Nanobody design against a bacterial PqqD family protein

The starting design is a 125-residue nanobody that sits against a bacterial PqqD family protein, mainly through CDR2. Every structure and binding effect described here is computed rather than measured.

Target sequence: METIDTILDFLRREGRLTELAVSPSGFVFDPRSGQSYTLNPTGVFFLTQLRDGGDAATAASAAAEQFGVSCALTRGAVEGFVRQLKRVLA

Starting nanobody: QVQLQESGGGLVQAGGSLRLSCAASGGVSSSWVMGWFRQAPGKEREFVAASSGGGFIMYYADSVRGRFTISRDNAKNTVYLEMNSLKPEDTAVYYCAADPRGNLRRLPPESFDFWGQGTQVTVSS

Predicted structure:
């Protein structure tokens, strides 16, 4: 199983996070595939943190503060999100 | 062993709303892709909407985008389809589907391993 850091490194080196067109409402367009997706509010928050250069731990801490939940819960959530991003974008 | 049970179908007037539910049991994981397909009489089964594992990422057919919302309750292993602004053309049997290896970039019905029995939605003019 790939680590989250390895997945993020791949996505960033391939330009995959920065090339997405993301709206505040959660609409996402991927110009490489031509596909459009919708993110839930948690997904929008995670994508924004990761596009701003944050690592998984930083994104999890920010989400814990933003949503008023434990950091352990948000760490699991961001890991799940990153793995789903790879399935969609890679 | 995996079972998908749809509910919430019925008869509704055009412009109305319905909410479909799909309860999953028998080993379905929150990491699986889950989604909805529909089949009208004499037509092929067509994709409606899908949710990634965890419920973070959703994809919609163009014909329902903006009118239908898929959502997911991972704790209950349940996926929902909220259907608004219904049209007679939405009349179909709606099927819940699940795929442990599913990927939102490609959503043909052949790629889904597990299916529910379907629930009828009828939209009258």
């Amino acid at each position: 199983m790939e680590t989250i850091d390895t997945i993020l490194d791949f996505l960033r080196r391939e330009g995959r996070l920065t090339e997405l067109a993301v709206s505040p409402s959660g609409f996402v367009f991927d110009p490489r595939s031509g596909q459009s997706y919708t993110l839930n509010p948690t997904g929008v928050f995670f994508l924004t943190q990761l596009r701003d250069g944050g690592d998984a731990a930083t994104a999890a801490s920010a989400a814990a503060e933003q949503f008023g939940v434990s950091c352990a819960l948000t760490r699991g959530a961001v890991e799940g999100f990153v793995r789903q991003l790879k399935r969609v974008l890679a | 062993q995996v079972q998908l049970q749809e509910s919430g179908g019925g008869l509704v007037q055009a412009g109305g709303s319905l909410r479909l539910s799909c309860a999953a049991s028998g080993g379905v994981s929150s990491s699986w892709v889950m989604g909805w397909f529909r089949q009208a009489p004499g037509k092929e089964r067509e994709f409606v909407a899908a949710s990634s594992g965890g419920g973070f990422i959703m994809y919609y057919a163009d014909s329902v985008r903006g009118r239908f919302t898929i959502s997911r309750d991972n704790a209950k292993n349940t996926v929902y389809l909220e259907m608004n602004s219904l049209k007679p053309e939405d009349t179909a049997v709606y099927y819940c589907a699940a795929d442990p290896r599913g990927n939102l970039r490609r959503l043909p019905p052949e790629s889904f391993d597990f299916w529910g029995q379907g629930t009828q939605v009828t939209v009258s003019s």

Residues are numbered sequentially along each chain, not by an antibody scheme. CDR2 runs beside a target strand, with binder Phe56 and Met58 hydrogen bonded, backbone to backbone, to target Asn40 and Thr38. The Phe56 ring rests among the target's helical residues Thr42, Phe46, Ala77 and Phe81, while binder Ile57 lies between the strand and the helix bearing Gln84, Leu85 and Val88. CDR3 meets the target's C-terminal end at Arg87, Val88 and Ala90.

All changes are in the nanobody. Each trial is compared with the parent sequence, meaning the best design up to that point.

Trial 1. The CDR2 change p.Gly53Ile is expected to reduce affinity sharply. Gly53 hydrogen bonds through its backbone to target Gln84, whereas the Ile53 variant cannot be placed reliably on the target. A branched side chain may lack room here or disfavor a backbone shape that glycine allows. Gly53 stays.

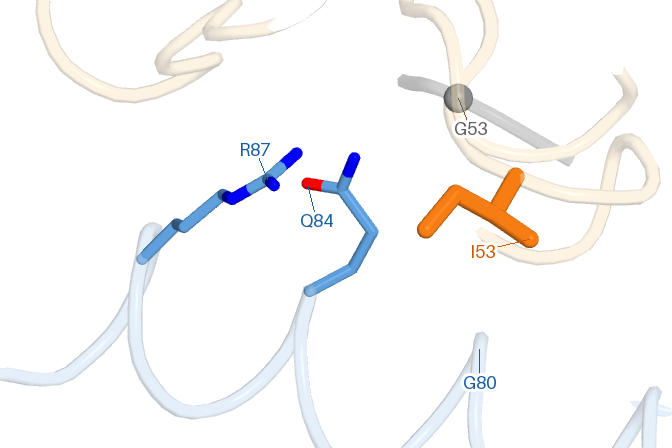
The p.Gly53Ile site, with the old residue in gray, the new side chain in orange and target Gly80, Gln84 and Arg87 in blue. The close-ups each come from a single predicted structure, whose polar contacts are dashed; some don't hold up in repeat predictions, and the text doesn't count them.

Trial 2. With p.Ser31Asp and p.Val33Ala in CDR1, predicted affinity rises. Ser31 only grazes target Gln84 and Arg87, while Asp31 makes a backbone hydrogen bond to Arg87 and brings a negative charge near that positive side chain. Position 33 has no lasting target contact in either form. Binder Phe56 loses its contact with target Thr42, and binder Asn103 its bond to the Arg87 backbone. Charge attraction is a plausible benefit, though this trial cannot separate the changes. Both are carried forward.

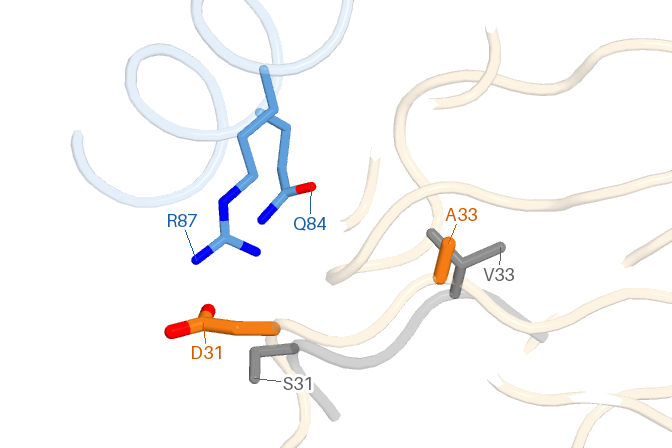
The changes p.Ser31Asp and p.Val33Ala, with target Gln84 and Arg87.

Trial 3. The CDR1 change p.Trp32Asp leaves predicted affinity about level. Neither residue engages the target steadily. Binder Asp31 gains a salt bridge to target Arg83 and binder Phe56 regains target Thr42, but these contacts bring no evident net benefit. The parent sequence stands.

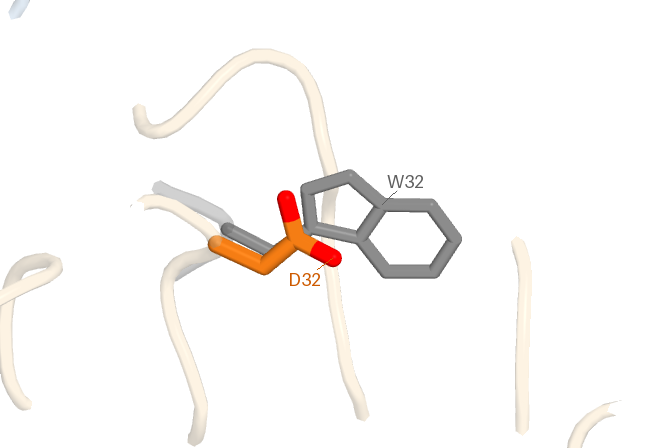
The p.Trp32Asp site, with no target residue near enough to draw.

Trial 4. A design carrying p.Pro100Arg in CDR3 ranks about the same as the parent sequence. Proline and arginine alike only brush target Arg87, so the longer, charged side chain appears to find no partner. Pro100 is retained.

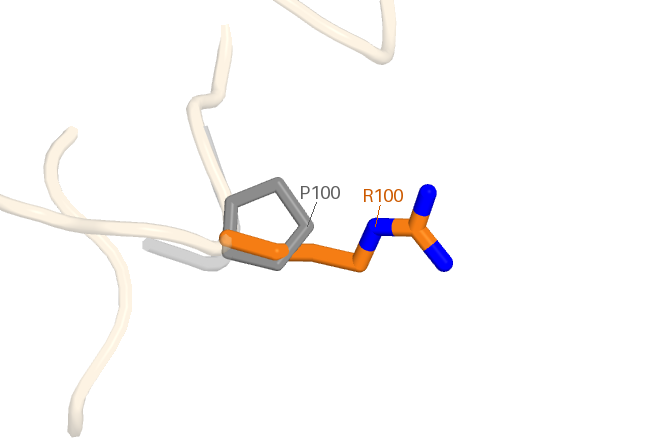
The p.Pro100Arg site, with no target residue within drawing range.

Trial 5. The CDR1 change p.Asp31Ser gives a predicted loss. Serine keeps the backbone hydrogen bond to target Arg87, so that bond does not account for the difference. Because Ala33 remains, the comparison isolates a contribution from the Asp31 side chain, probably its attraction to the positively charged patch at target Arg83 and Arg87. Asp31 stays.

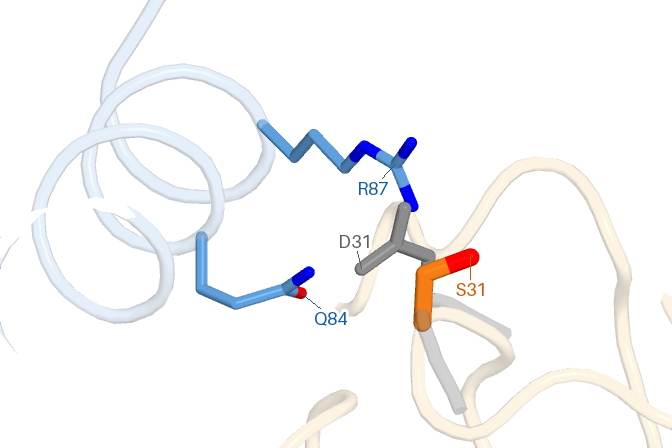
The change p.Asp31Ser beside target Gln84 and Arg87.

Trial 6. Together, p.Gly102Ala and p.Arg105Tyr in CDR3 are expected to reduce affinity. Gly102 lightly touches target Arg87 and Val88, whereas Ala102 holds no steady contact. Arg105 lies against Val88 and hydrogen bonds to the backbone of target Leu89; Tyr105 rests against target Gln35 and Val88 without that bond. Arginine may better suit the exposed carbonyls at a helix end, but either change could be responsible. Neither is kept.

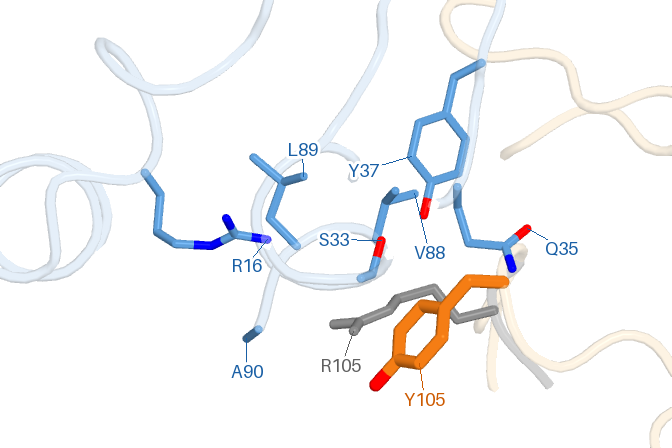
The change p.Arg105Tyr among target residues including Gln35, Tyr37, Val88, Leu89 and Ala90.

Trial 7. With p.Ser52Trp in CDR2, predicted affinity falls steeply. The small Ser52 sits against target Gln84, and the tryptophan variant yields no dependable bound arrangement. The likeliest reading is that an indole ring cannot fit where the loop approaches the helix. Ser52 remains.

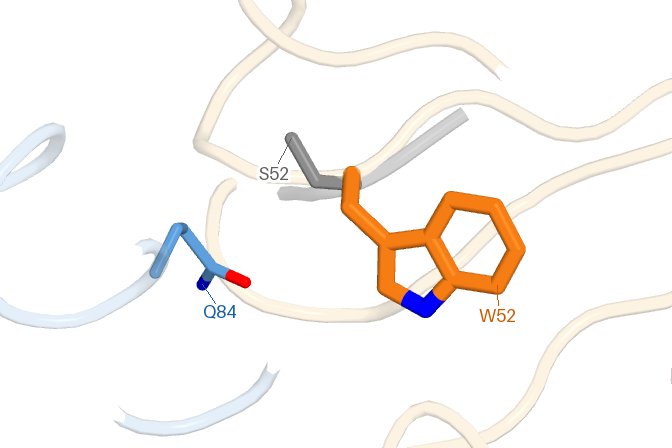
The change p.Ser52Trp next to target Gln84.

Trial 8. The CDR3 change p.Asn103Arg makes no clear difference to predicted affinity. Both side chains have only marginal contact with target Arg87. This peripheral position seems to accept a long, polar residue without profiting from it, and the parent sequence is unchanged.

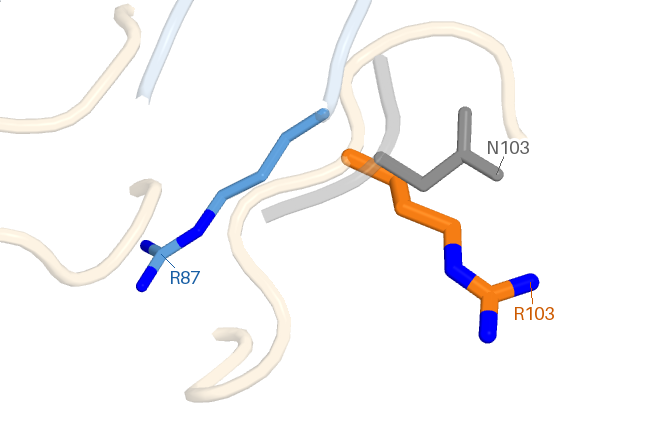
The change p.Asn103Arg with target Arg87.

Trial 9. Combining p.Met34Leu in CDR1 with p.Pro108Val in CDR3 brings a predicted gain. Neither position contacts the target consistently, before or after. Binder Leu104 trades its contact with target Val88 for a backbone hydrogen bond to target Gln35, while binder Ser52 and Ile57 ease away from target Gln84 and Leu85, respectively. These shifts do not clearly explain the result, which may reflect how the loops are supported. Both changes enter the parent sequence, with their separate effects unknown.

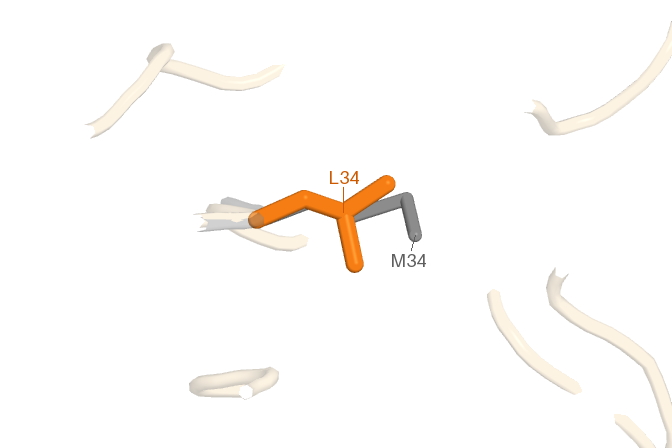
The p.Met34Leu site, with no target residue close enough to show.

Trial 10. With p.Asn103Ile in CDR3, the design ranks far lower. Asn103 skims target Arg87 and Val88, and Ile103 skims only Arg87, a difference too small to explain the outcome. Since arginine is tolerated here in trial 8, the trouble may be isoleucine's hydrophobicity or its branching close to the loop backbone. Asn103 stays.

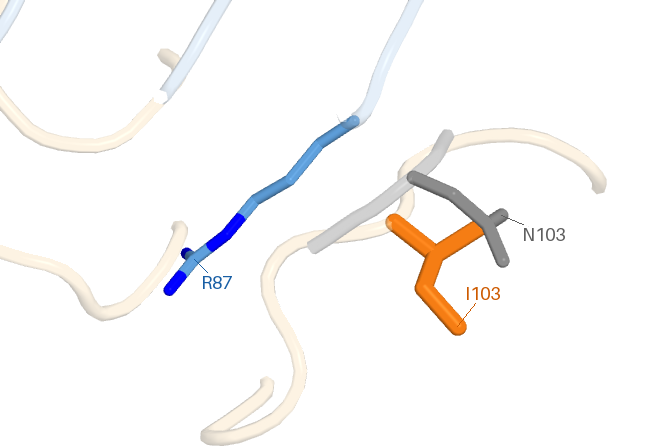
The change p.Asn103Ile with target Arg87.

Trial 11. The design with p.Asp31Glu in CDR1 and p.Phe56Met in CDR2 is expected to be a weaker binder. Glu31 forms a salt bridge with target Arg87 in place of the backbone hydrogen bond. Met56 keeps the backbone pairing with target Asn40 and still meets Phe46, Ala77 and Phe81, adding Thr42 and Gly43 but leaving Gly80. Binder Gly55 loses its bond to Asn40, and binder Ile57 exchanges target Val88 for Phe81. Flexible methionine may seat the loop less well than a rigid ring, although Glu31 could also contribute. Both changes are dropped.

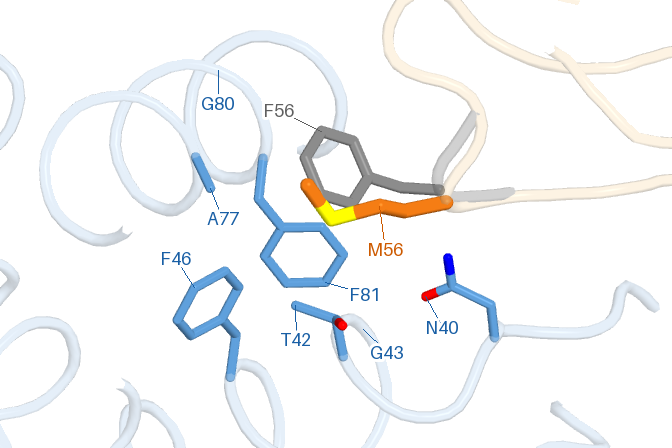
The change p.Phe56Met among target residues including Asn40, Phe46, Ala77 and Phe81.

Trial 12. Pairing p.Gly55Thr in CDR2 with p.Arg101Leu in CDR3 produces a large predicted loss. Thr55 preserves the backbone hydrogen bond to target Asn40, and Leu101, like arginine, scarcely reaches target Arg87. Binder Phe56 and Ile57 gain backbone bonds to target Gln84, and Ile57 regains target Leu85, but binder Met58 no longer nestles against target Thr38. Replacing glycine may distort CDR2, yet the contacts neither explain the size of the loss nor assign it to one change. The parent sequence stands.

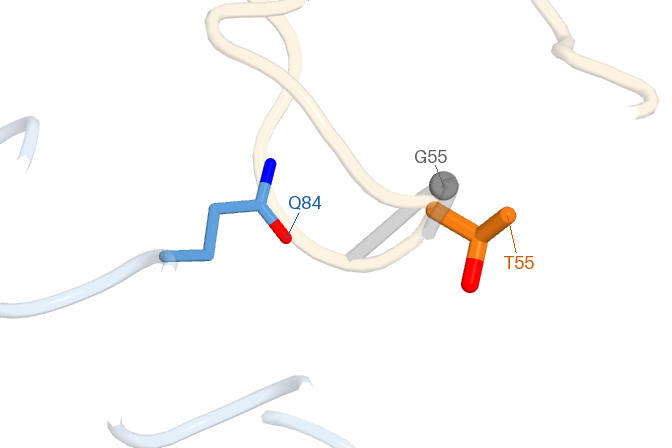
The change p.Gly55Thr near target Gln84.

Trial 13. The CDR2 change p.Tyr59Arg is expected to enhance affinity. Tyr59 leans on target Tyr37; Arg59 keeps that contact and adds a hydrogen bond to target Gln35. Arginine probably suits this strand because its long stem can lie along the ring while its tip reaches a polar partner. Binder Leu104 loses its own bond to Gln35, but binder Asp31 gains a hydrogen bond to target Gln84, binder Pro100 a backbone bond to target Arg87, and binder Ile57 contact with target Leu85. Arg59 is carried forward.

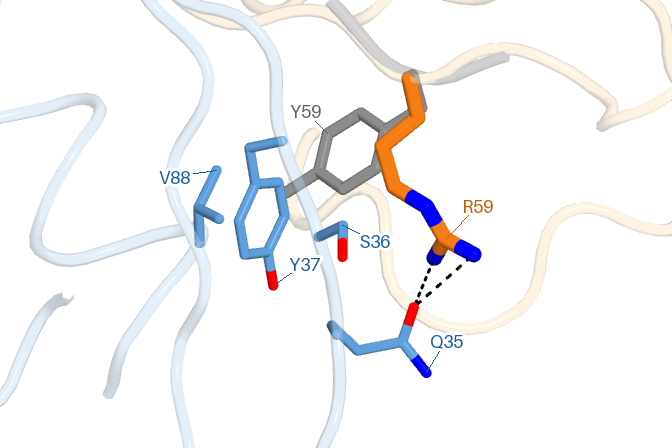
The change p.Tyr59Arg with target Gln35, Ser36, Tyr37 and Val88.

Trial 14. With p.Phe56Asn in CDR2 and p.Gly102Trp in CDR3, predicted affinity falls a long way. Asn56 keeps the backbone pairing and adds hydrogen bonds to target Asn40 and Gln84, but gives up the ring's contacts with Thr42, Phe46, Ala77 and Gly80. Gly102 grazes target Gln84, Arg87 and Val88, and Trp102 only Arg87. Binder Asp31 also loses its bond to Gln84 and its close fit against Arg87. The new polar bonds probably cannot repay the lost hydrophobic burial, though tryptophan may carry its own cost. Neither change is kept.

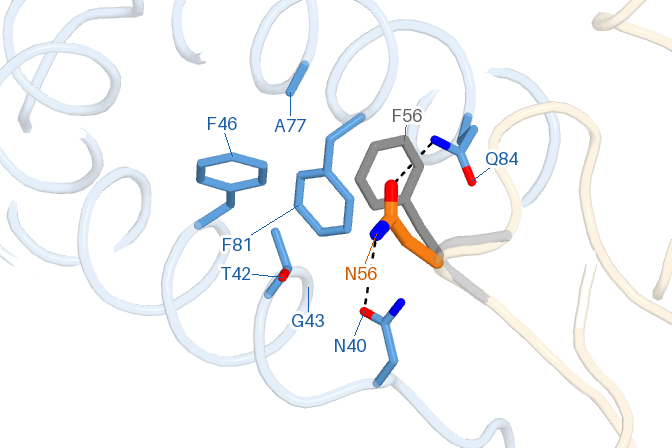
The change p.Phe56Asn among target residues including Asn40, Phe46, Phe81 and Gln84.

Trial 15. A design with p.Phe56Tyr and p.Arg59Tyr, both in CDR2, ranks lower. Tyr56 retains target Asn40, Thr42 and Phe81 and hydrogen bonds to the Ala77 backbone, but no longer fits snugly against Phe46, Ala77 or Gly80. Tyr59 keeps target Tyr37 without the bond to Gln35, which instead bonds to the backbones of binder Leu104 and Arg105. Binder Asp31 loses its hydrogen bond to target Gln84 and its salt bridge and packing with Arg87. Undoing trial 13 could alone explain the loss, so the effect of Tyr56 is uncertain. The parent sequence stays.

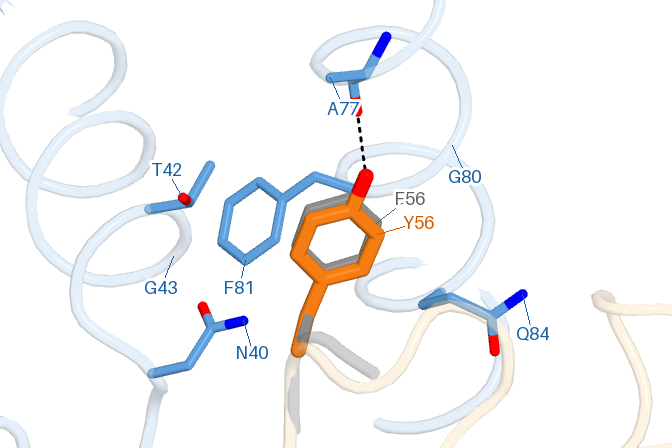
The change p.Phe56Tyr among target residues including Asn40, Thr42, Ala77 and Phe81.

Trial 16. With p.Ser52Gln in CDR2, the nanobody is expected to be a much weaker binder. Ser52 only brushes target Gln84 in this parent sequence, while Gln52 presses against it and forms a hydrogen bond. Binder Ile57 gains target Phe81, and binder Arg59 a bond to the target Ser36 backbone. However, binder Gly53 and Pro100 lose their backbone bonds to target Gln84 and Arg87, and binder Phe56 leaves target Gly80. As with tryptophan, a larger side chain seems to disturb the fit against the helix. Ser52 is retained.

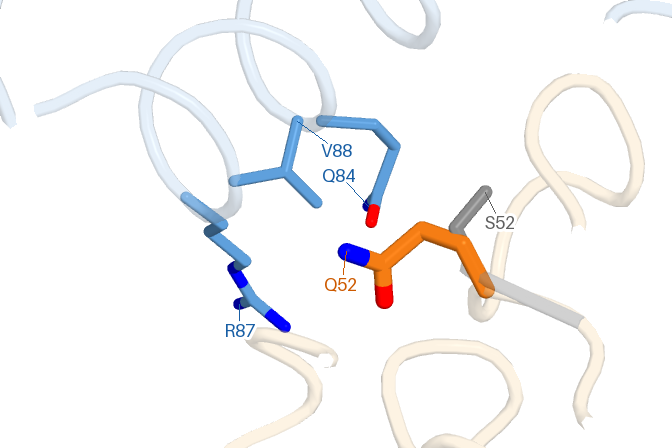
The change p.Ser52Gln with target Gln84, Arg87 and Val88.

The best design overall comes from trial 13 and carries p.Ser31Asp, p.Val33Ala, p.Met34Leu, p.Tyr59Arg and p.Pro108Val. It ranks far higher than the starting design, and its interface is predicted with confidence.

Final nanobody: QVQLQESGGGLVQAGGSLRLSCAASGGVSSDWALGWFRQAPGKEREFVAASSGGGFIMRYADSVRGRFTISRDNAKNTVYLEMNSLKPEDTAVYYCAADPRGNLRRLVPESFDFWGQGTQVTVSS

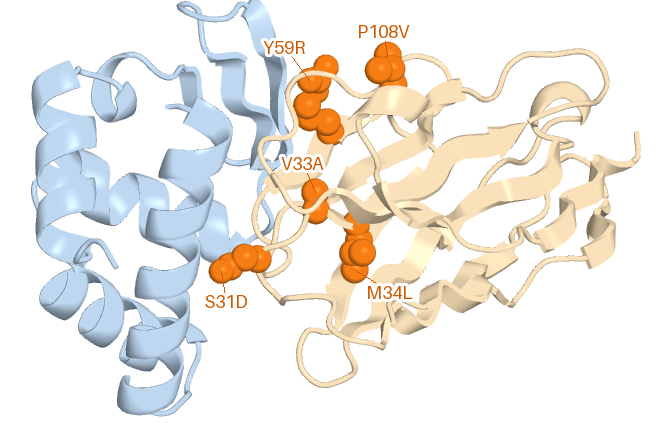
The whole final complex, with the target in pale blue, the binder in pale orange and the side chains that differ from the start as orange spheres.

The predictions favor a binder whose CDR2 pairs its backbone with target Thr38 and Asn40 while covering the adjoining hydrophobic surface. Binder Phe56 supplies a nonpolar ring against target Phe46, Ala77 and Phe81. Every design replacing it ranks lower, though each carries a second change. Binder Ile57 and Met58 extend this nonpolar contact, and alternatives to them are untested.

Around that core, the predictions favor aspartate at binder position 31, facing target Gln84 and Arg87, and arginine at position 59, reaching target Gln35 and Tyr37. Binder Leu104 and Arg105 cover the target's end at Val88 and Ala90. Leu34 and Val108 in the binder help as a pair, apparently indirectly.

The clearest things to avoid are larger side chains at binder Ser52 and Gly53, close to target Gln84, and isoleucine at binder position 103. On the weaker evidence of paired changes, binder Gly55, Arg101 and Gly102 are also best left alone. In these predictions, an added hydrogen bond does not make up for disturbing the fit of CDR2 against the target's strand and helices.